Mutations in a minibinder against the Paraburkholderia lipoprotein Blc

The target was the outer membrane lipoprotein Blc from Paraburkholderia.

Target sequence: MELDQYLGRWYELARYDNRFERGCEGVTAEYSRRDDGYIGVKNTCRVGSPDGAARESLGRAKVVPDSGGAKLKVSFWGPFFVGDYWVLDHADDYSWSIVGEPSGRFLWILTRVARPSDSLTETLYKRVAALGYDTSLLRRTAQPG

Starting binder sequence: SVREHNRALLRQLRAELRAARGGRRLAAAEASRIAYDLMRENGVSVEALEQHPEELQDIQEEYQRSQFFGNADDDQ

Structure prediction before any mutation:
Amino acid sequence: MELDQYLGRWYELARYDNRFERGCEGVTAEYSRRDDGYIGVKNTCRVGSPDGAARESLGRAKVVPDSGGAKLKVSFWGPFFVGDYWVLDHADDYSWSIVGEPSGRFLWILTRVARPSDSLTETLYKRVAALGYDTSLLRRTAQPG
Amino acid sequence: SVREHNRALLRQLRAELRAARGGRRLAAAEASRIAYDLMRENGVSVEALEQHPEELQDIQEEYQRSQFFGNADDDQ
């Protein structure tokens, strides 16, 4: 995985619902390089609807050594990089990404565009299933139009 | 034991973060300062606390929830 091509904005197509995103729509993640060598993380939630009030959560990430650049550790507070972030699959052109972590409690489908085609969506659900995940647990995230 | 002491510190850290938040969003820099102050006062390293990754992840998820919803810390 090429980290520089992974940076920028991602829209959440679908997720396994989780306690910190429950009630979020319009979810985006933005990744950037920081001057201190960490990856900057900006997660945005639109509360209650894709047109809801935007709320941000800022974090930092680092690449796990010897992971081919596909595993990161994330911290949203203090010095504790305990959040696992595993890029399980991605497009060759980095137009989409499937992200998980070891416990199976979290799964995200990310795309570069806010509202990808139905054909791409179907393809991504099939890829998630091929990775061994239960797609009936995926919740679609509404995005602004 | 050291393990029991460190778990007690993590419970204290969660309580201090909740108190500082007061039902609002707590800035990451302020949350970090609270964590560093607690570790310094008790002579505990980041690495020692990271030996309890499930507890830290739970605190992190609660913190993230509060960044989006403010008063969601009781929903765990």

Nothing was measured experimentally; all structures and effects on binding are computational predictions.

Phenylalanine in place of the binder's Tyr63 was predicted to leave binding about unchanged. Both rings, on helix 4, lay against target Phe76 and Trp77, suggesting that the hydroxyl added little. The starting design remained the reference.

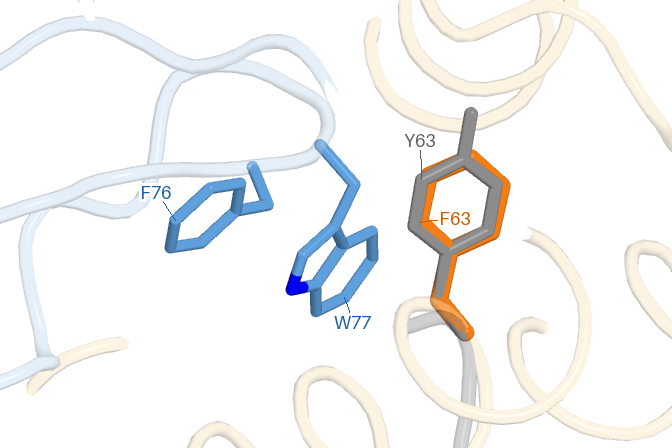
Phenylalanine in place of Tyr63 beside Phe76 and Trp77, with the old side chain gray, the new one orange and the target's residues blue. Only one of the repeated predictions is pictured each time, with dashes for its possible hydrogen bonds; the description keeps to bonds found in a majority of the models.

Threonine in place of the binder's Ser32, together with tyrosine in place of Phe68, was predicted to be harmless. On helix 2, Thr32 preserved the hydrogen bond to the backbone of target Gly78 and added some packing there. On helix 4, Tyr68 lost target Asn43 but still touched Phe20, Cys24, Cys45 and the strand from Arg55 to Ser57. Neither conservative mutation was kept.

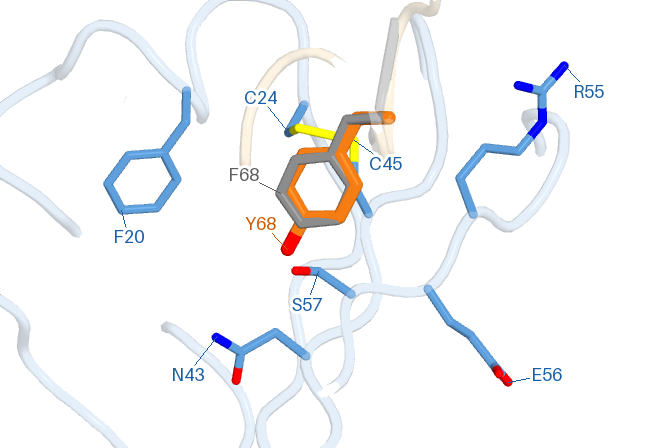
Tyrosine in place of Phe68, with target Phe20, Cys24, Asn43, Cys45 and Arg55 to Ser57.

Valine in place of Leu17, on binder helix 1, was predicted to impair binding. It still reached target Trp77, but binder Leu56 lost that ring and binder Gln60 rearranged its hydrogen bonds to the target backbone. The shorter side chain may have fitted less well around the tryptophan, so Leu17 stayed.

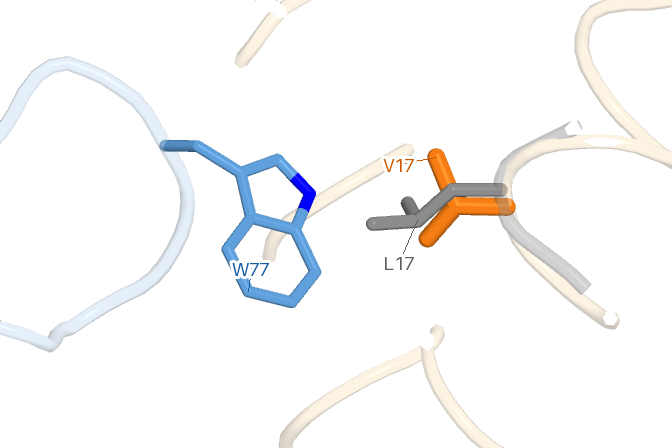
Valine in place of Leu17, next to target Trp77.

A variant with glutamate in place of the binder's Val2 and leucine in place of Ala35 was expected to enhance affinity. Position 2, on helix 1, had no lasting target contact in either form. On helix 2, Ala35 had only grazed target Trp77, Pro79 and Phe80, whereas leucine nestled against them. The binder shifted, bringing its Ala31 onto Trp77 and its Glu50 and Pro53 onto target Val82, while its Ser32, Tyr36 and Met39 lost contacts with target Gly78, Pro79 and Phe80, respectively. Better filling of this hydrophobic loop is a plausible explanation, although the mutations were not tested separately. This variant became the reference.

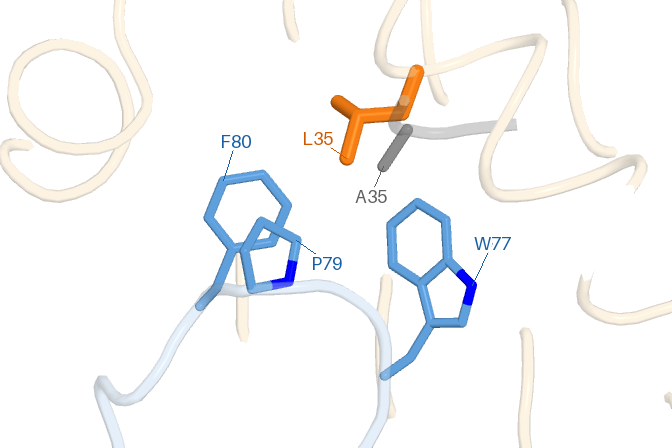
Leucine in place of Ala35, with target Trp77, Pro79 and Phe80.

With leucine in place of Ile59 on helix 4, the binder was far less likely to bind, by the model. Either isomer touched target Trp77, and binder Phe68 even gained contact with target Arg55, so the contacts do not explain the loss. Isoleucine's shape may matter here, and it was retained.

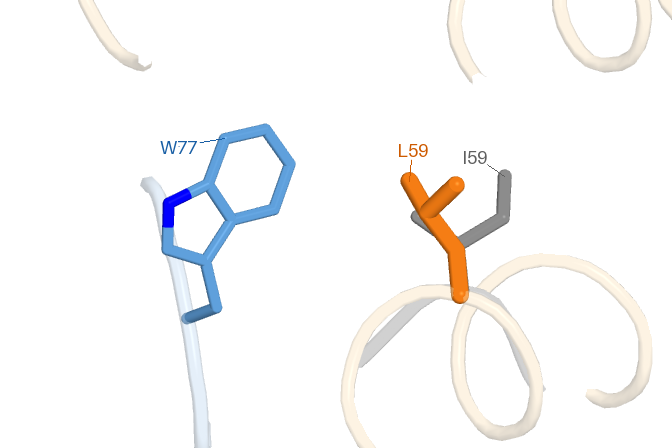
Leucine in place of Ile59, beside target Trp77.

Phenylalanine in place of the binder's Leu13, combined with methionine in place of Phe68, gave a large predicted loss. In the reference, Leu13 on helix 1 rested on target Trp77, while Phe68 touched only Glu56. The variant could not be placed reliably on the target and was dropped. Crowding near Trp77 is possible, but either mutation could have been responsible.

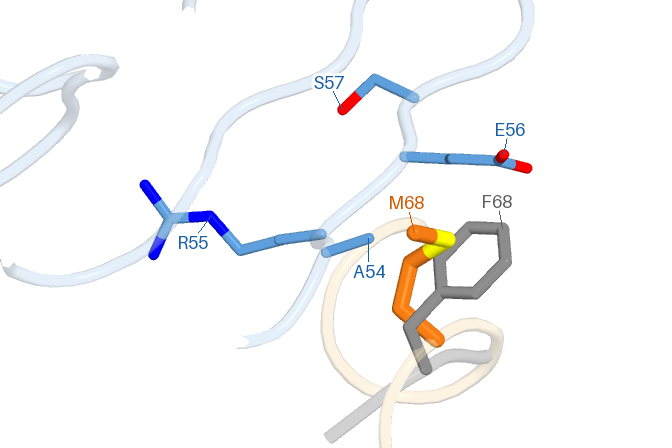
Methionine in place of Phe68 near target Ala54 to Ser57, with the variant laid onto the earlier design's pose.

Methionine in place of Pro53, on binder helix 4, was predicted to be very harmful. Proline had sat against target Val82, and the variant had no dependable binding arrangement. A rigid proline often suits the start of a helix, and a long, flexible side chain may have unsettled that region. Pro53 stayed.

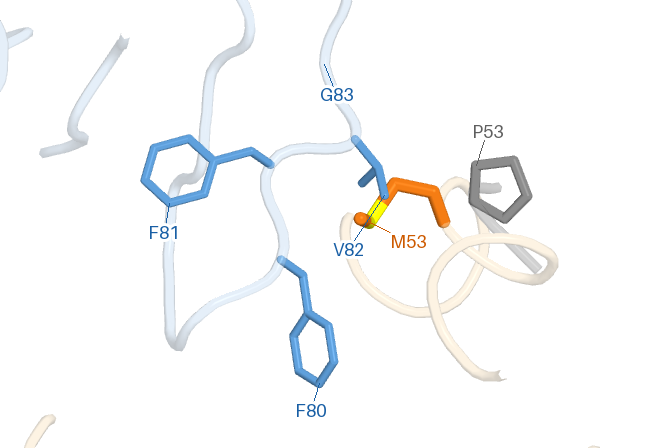
Methionine in place of Pro53, overlaid on the earlier design's pose near target Phe80, Phe81, Val82 and Gly83.

Threonine in place of the binder's Ser32, this time alone, made no appreciable difference to predicted affinity. Serine had no persistent target contact in this reference, and threonine merely brushed target Trp77. The extra methyl group apparently had little to do, and the reference was unchanged.

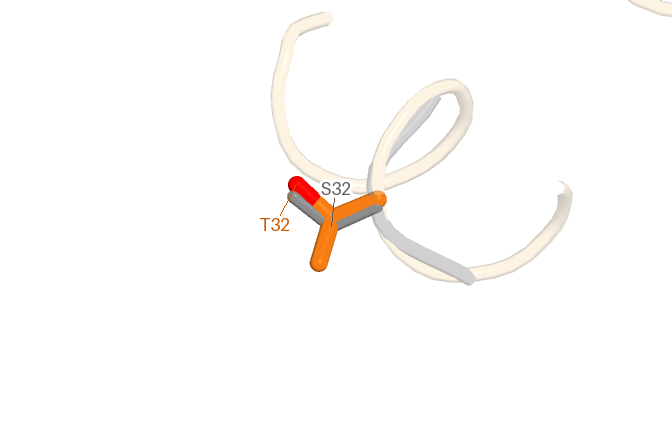
Threonine in place of Ser32, with no target residue near enough to be drawn.

Tyrosine in place of the binder's Ala31, with asparagine in place of Asp58, was expected to reduce affinity. Tyr31 on helix 2 still met target Trp77, but neutral Asn58 on helix 4 gave up the salt bridge to target Arg19. The binder moved, its Leu13 left Trp77, and its Arg14 and Arg25 approached the like charges of target Arg19 and Arg55. Added bulk, lost charge or both could account for this, and neither mutation was adopted.

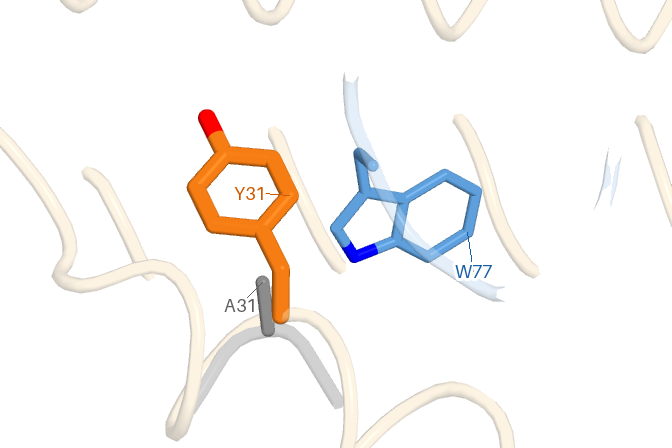
Tyrosine in place of Ala31 beside target Trp77, with the old binder laid onto the new pose.

Glutamate in place of Phe68, on binder helix 4, was predicted to improve binding. Phenylalanine had touched target Glu56, whereas glutamate lay against Arg55. Nearby, binder Arg65 gained contact with Arg55 and hydrogen bonds to target Ser57 and the backbone of Glu56. An acidic side chain probably suited this polar strand and may have eased the repulsion between the arginines, though Glu68 formed no salt bridge with Arg55 in this model. The variant became the new reference.

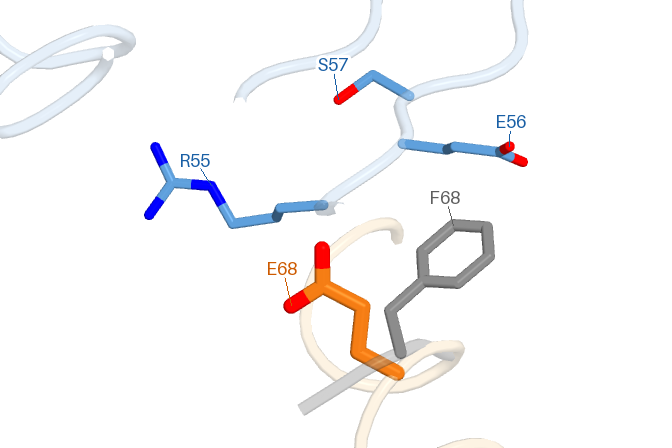
Glutamate in place of Phe68, with target Arg55, Glu56 and Ser57.

Tyrosine in place of Gln60 and leucine in place of Tyr63, both on binder helix 4, were together predicted to impair binding severely. Gln60 had hydrogen bonded to target Ser75 and the backbone of Trp77 and Phe80. Tyr60 kept the packing against Phe76 and Trp77 and reached Phe20, but traded those bonds for one to Ser57. Leu63 still touched Trp77, while binder Leu17 lost it and binder Gln64 lost its bond to the backbone of target Leu58. The disrupted polar network is a likely cause, although Leu63 may have contributed. The variant was set aside.

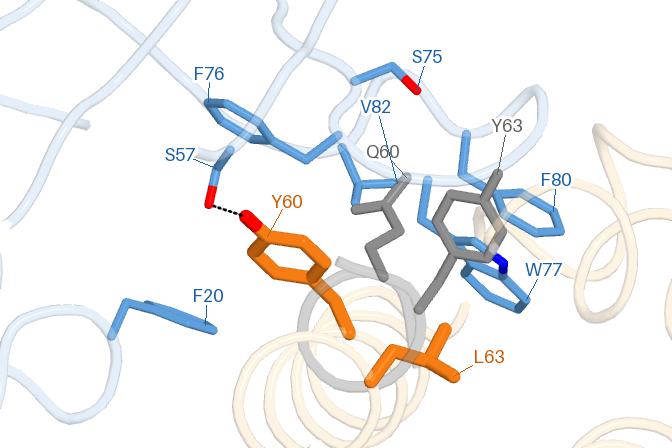
Tyrosine in place of Gln60 and leucine in place of Tyr63, among target Phe20, Ser57, Ser75, Phe76, Trp77, Phe80 and Val82.

A large predicted loss came with valine in place of the binder's Leu13 and aspartate in place of Glu50. Leu13 had contacted target Trp77, and Glu50 on helix 3 had lain against target Val82 while hydrogen bonding to the backbone of Phe81. No reliable complex emerged. Both mutations shortened a contacting side chain, so either may have fallen short of its partner, and neither was kept.

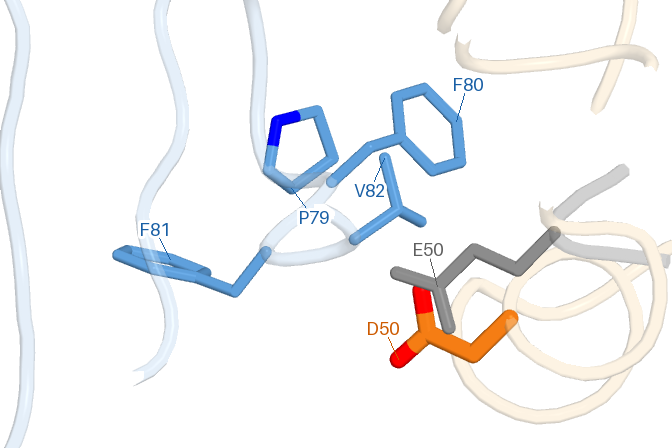
Aspartate in place of Glu50, with target Pro79, Phe80, Phe81 and Val82.

Proline in place of the binder's Asp58 was expected to reduce affinity sharply. The salt bridge to target Arg19 vanished, and further along helix 4, Gln60 lost its packing on target Phe76 and Arg65 its contacts with Arg55 and Glu56. Proline lacks a backbone amide hydrogen, so it may have distorted the helix as well as removing the charge. Asp58 was retained.

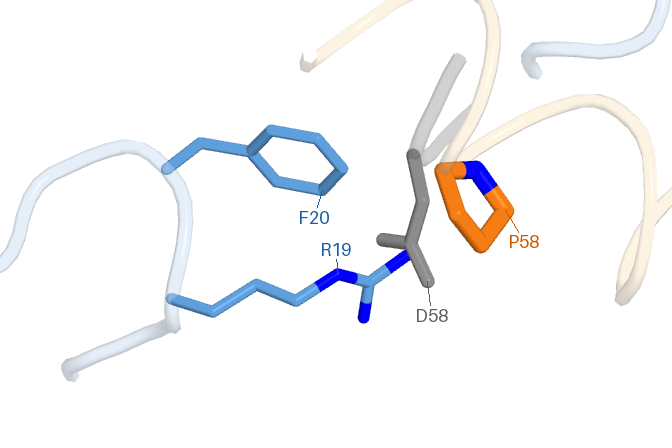
Proline in place of Asp58, near target Arg19 and Phe20.

Phenylalanine in place of Val46, on binder helix 3, was predicted to be harmful. The ring met target Pro79 and Phe80 as valine had, but binder Glu50 lost its hydrogen bond to the backbone of Phe81 and touched Phe80 instead. The extra bulk may have disturbed the fit of this helix against the loop. The reference kept valine.

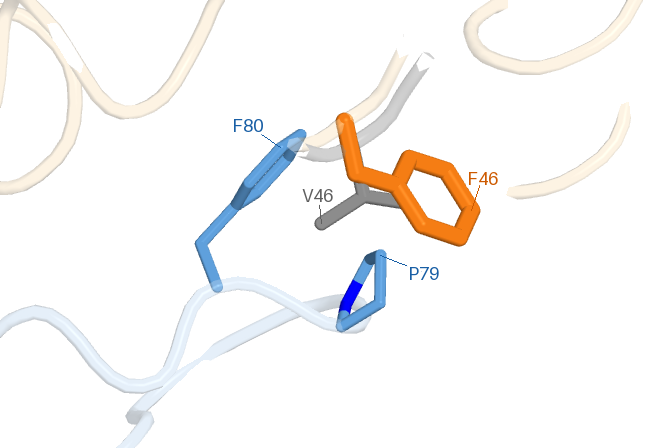
Phenylalanine in place of Val46, against target Pro79 and Phe80.

By the model, a variant with tryptophan in place of the binder's Ile59 and phenylalanine in place of Gln60 was much less likely to bind. It had no trustworthy position on the target and was discarded. Both original residues had touched target Trp77, so large rings may have crowded it, and phenylalanine could not supply glutamine's hydrogen bonds. Their separate effects are unknown.

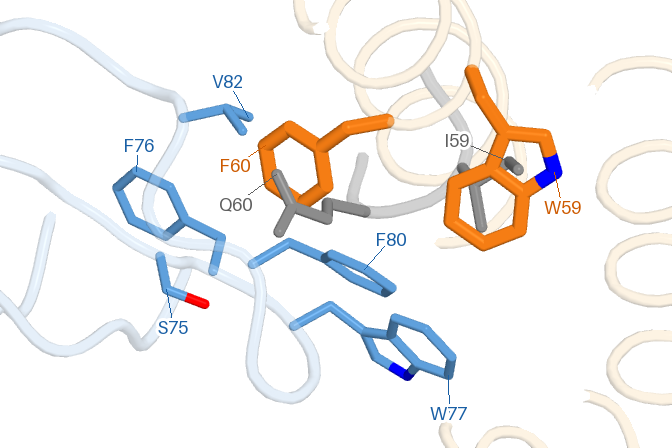
Phenylalanine in place of Gln60 and tryptophan in place of Ile59, with target Ser75, Phe76, Trp77, Phe80 and Val82.

Valine in place of Leu35, on binder helix 2, was predicted to impair binding greatly. Leucine had spanned target Trp77, Pro79 and Phe80, and with valine the binder's placement became uncertain. Size alone may not explain this, since an earlier design docked with alanine here; valine also branches close to the backbone, which suits helices poorly. Leu35 stayed.

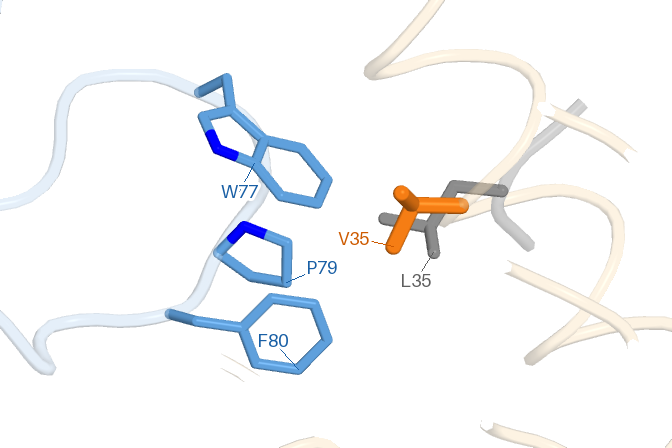
Valine in place of Leu35, with target Trp77, Pro79 and Phe80.

Methionine in place of Gln64, on binder helix 4, brought a predicted loss. It preserved the packing against target Ser57 and Phe76 but not the hydrogen bonds to the backbone of Leu58 and Phe76. The binder shifted, and its Gln60 lost its packing on Phe76. The amide appeared to matter beyond filling space, and Gln64 was kept.

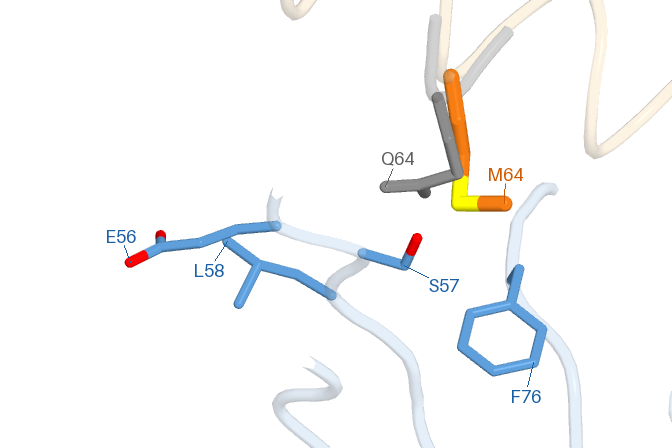
Methionine in place of Gln64, with target Glu56, Ser57, Leu58 and Phe76.

Glutamine in place of Glu61, on binder helix 4, was predicted to have essentially no effect on binding. Both residues rested on target Phe20, suggesting that the charge was dispensable. A new salt bridge between binder Glu68 and target Arg55 brought no net benefit, and the reference stood.

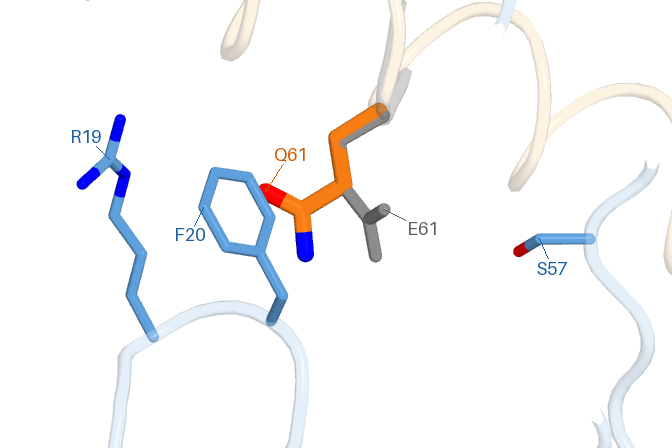
Glutamine in place of Glu61, near target Arg19, Phe20 and Ser57.

Phenylalanine in place of Leu17, on binder helix 1, was expected to reduce affinity greatly. The ring made no stable target contact, and the binder shifted. Its Leu13 and Ala31 left target Trp77, while its Ser32, Tyr36 and Leu56 met that residue instead. Taken with the valine variant, this suggests that position 17 needed about leucine's size and shape. The mutation was not kept.

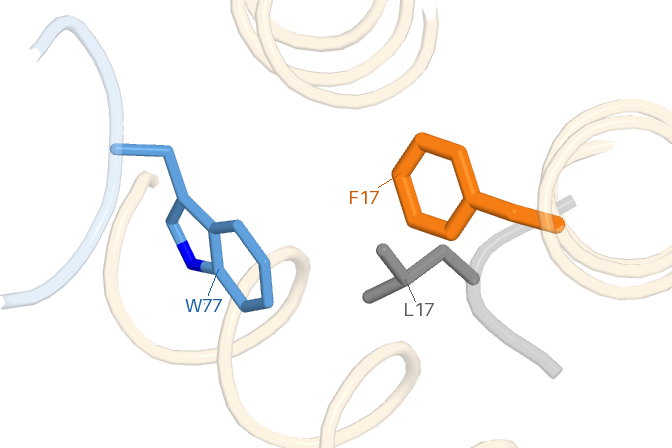
Phenylalanine in place of Leu17, with target Trp77.

The best design overall carried glutamate in place of Val2, leucine in place of Ala35 and glutamate in place of Phe68. It had a confidently modelled interface and was predicted to bind far better than the starting design.

Final binder sequence: SEREHNRALLRQLRAELRAARGGRRLAAAEASRILYDLMRENGVSVEALEQHPEELQDIQEEYQRSQEFGNADDDQ

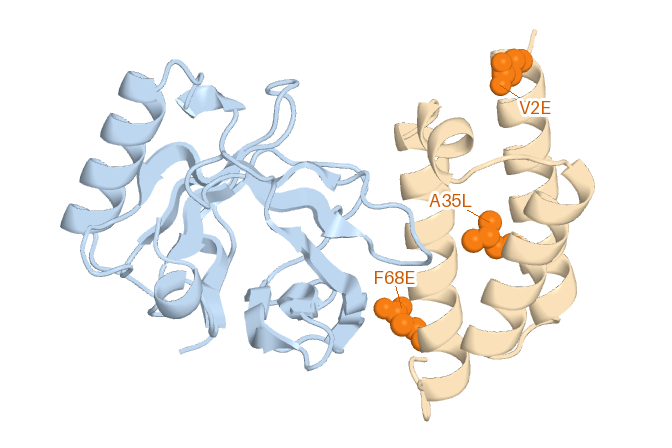
The whole final complex, with the target pale blue, the binder pale orange and the side chains that differ from the start as orange spheres.

The predictions favor a close hydrophobic fit around the target loop from Phe76 to Val82. Binder Leu13, Leu17, Ala31, Leu35, Ile59 and Tyr63 surround target Trp77, with phenylalanine also tolerated at 63. Binder Leu35, Val46, Leu49, Pro53 and Leu56 cover the rest of the patch at target Pro79, Phe80 and Val82.

They also favor polar side chains that can reach the target's backbone: glutamines at binder positions 60 and 64, Glu50 beside target Phe81, and Arg65 beside target Glu56 and Ser57. Acidic residues suit the target's arginines, with binder Asp58 at Arg19, Glu68 at Arg55 and Glu54 at Arg105, though position 54 was never varied. Binder positions 32 and 61 tolerate conservative mutations.

By these predictions, the things to avoid are changes of size or branching at binder positions 17, 35, 46 and 59, replacing Pro53 with a long flexible residue, putting proline at 58, and trading the hydrogen-bonding glutamines for aromatic or hydrophobic side chains.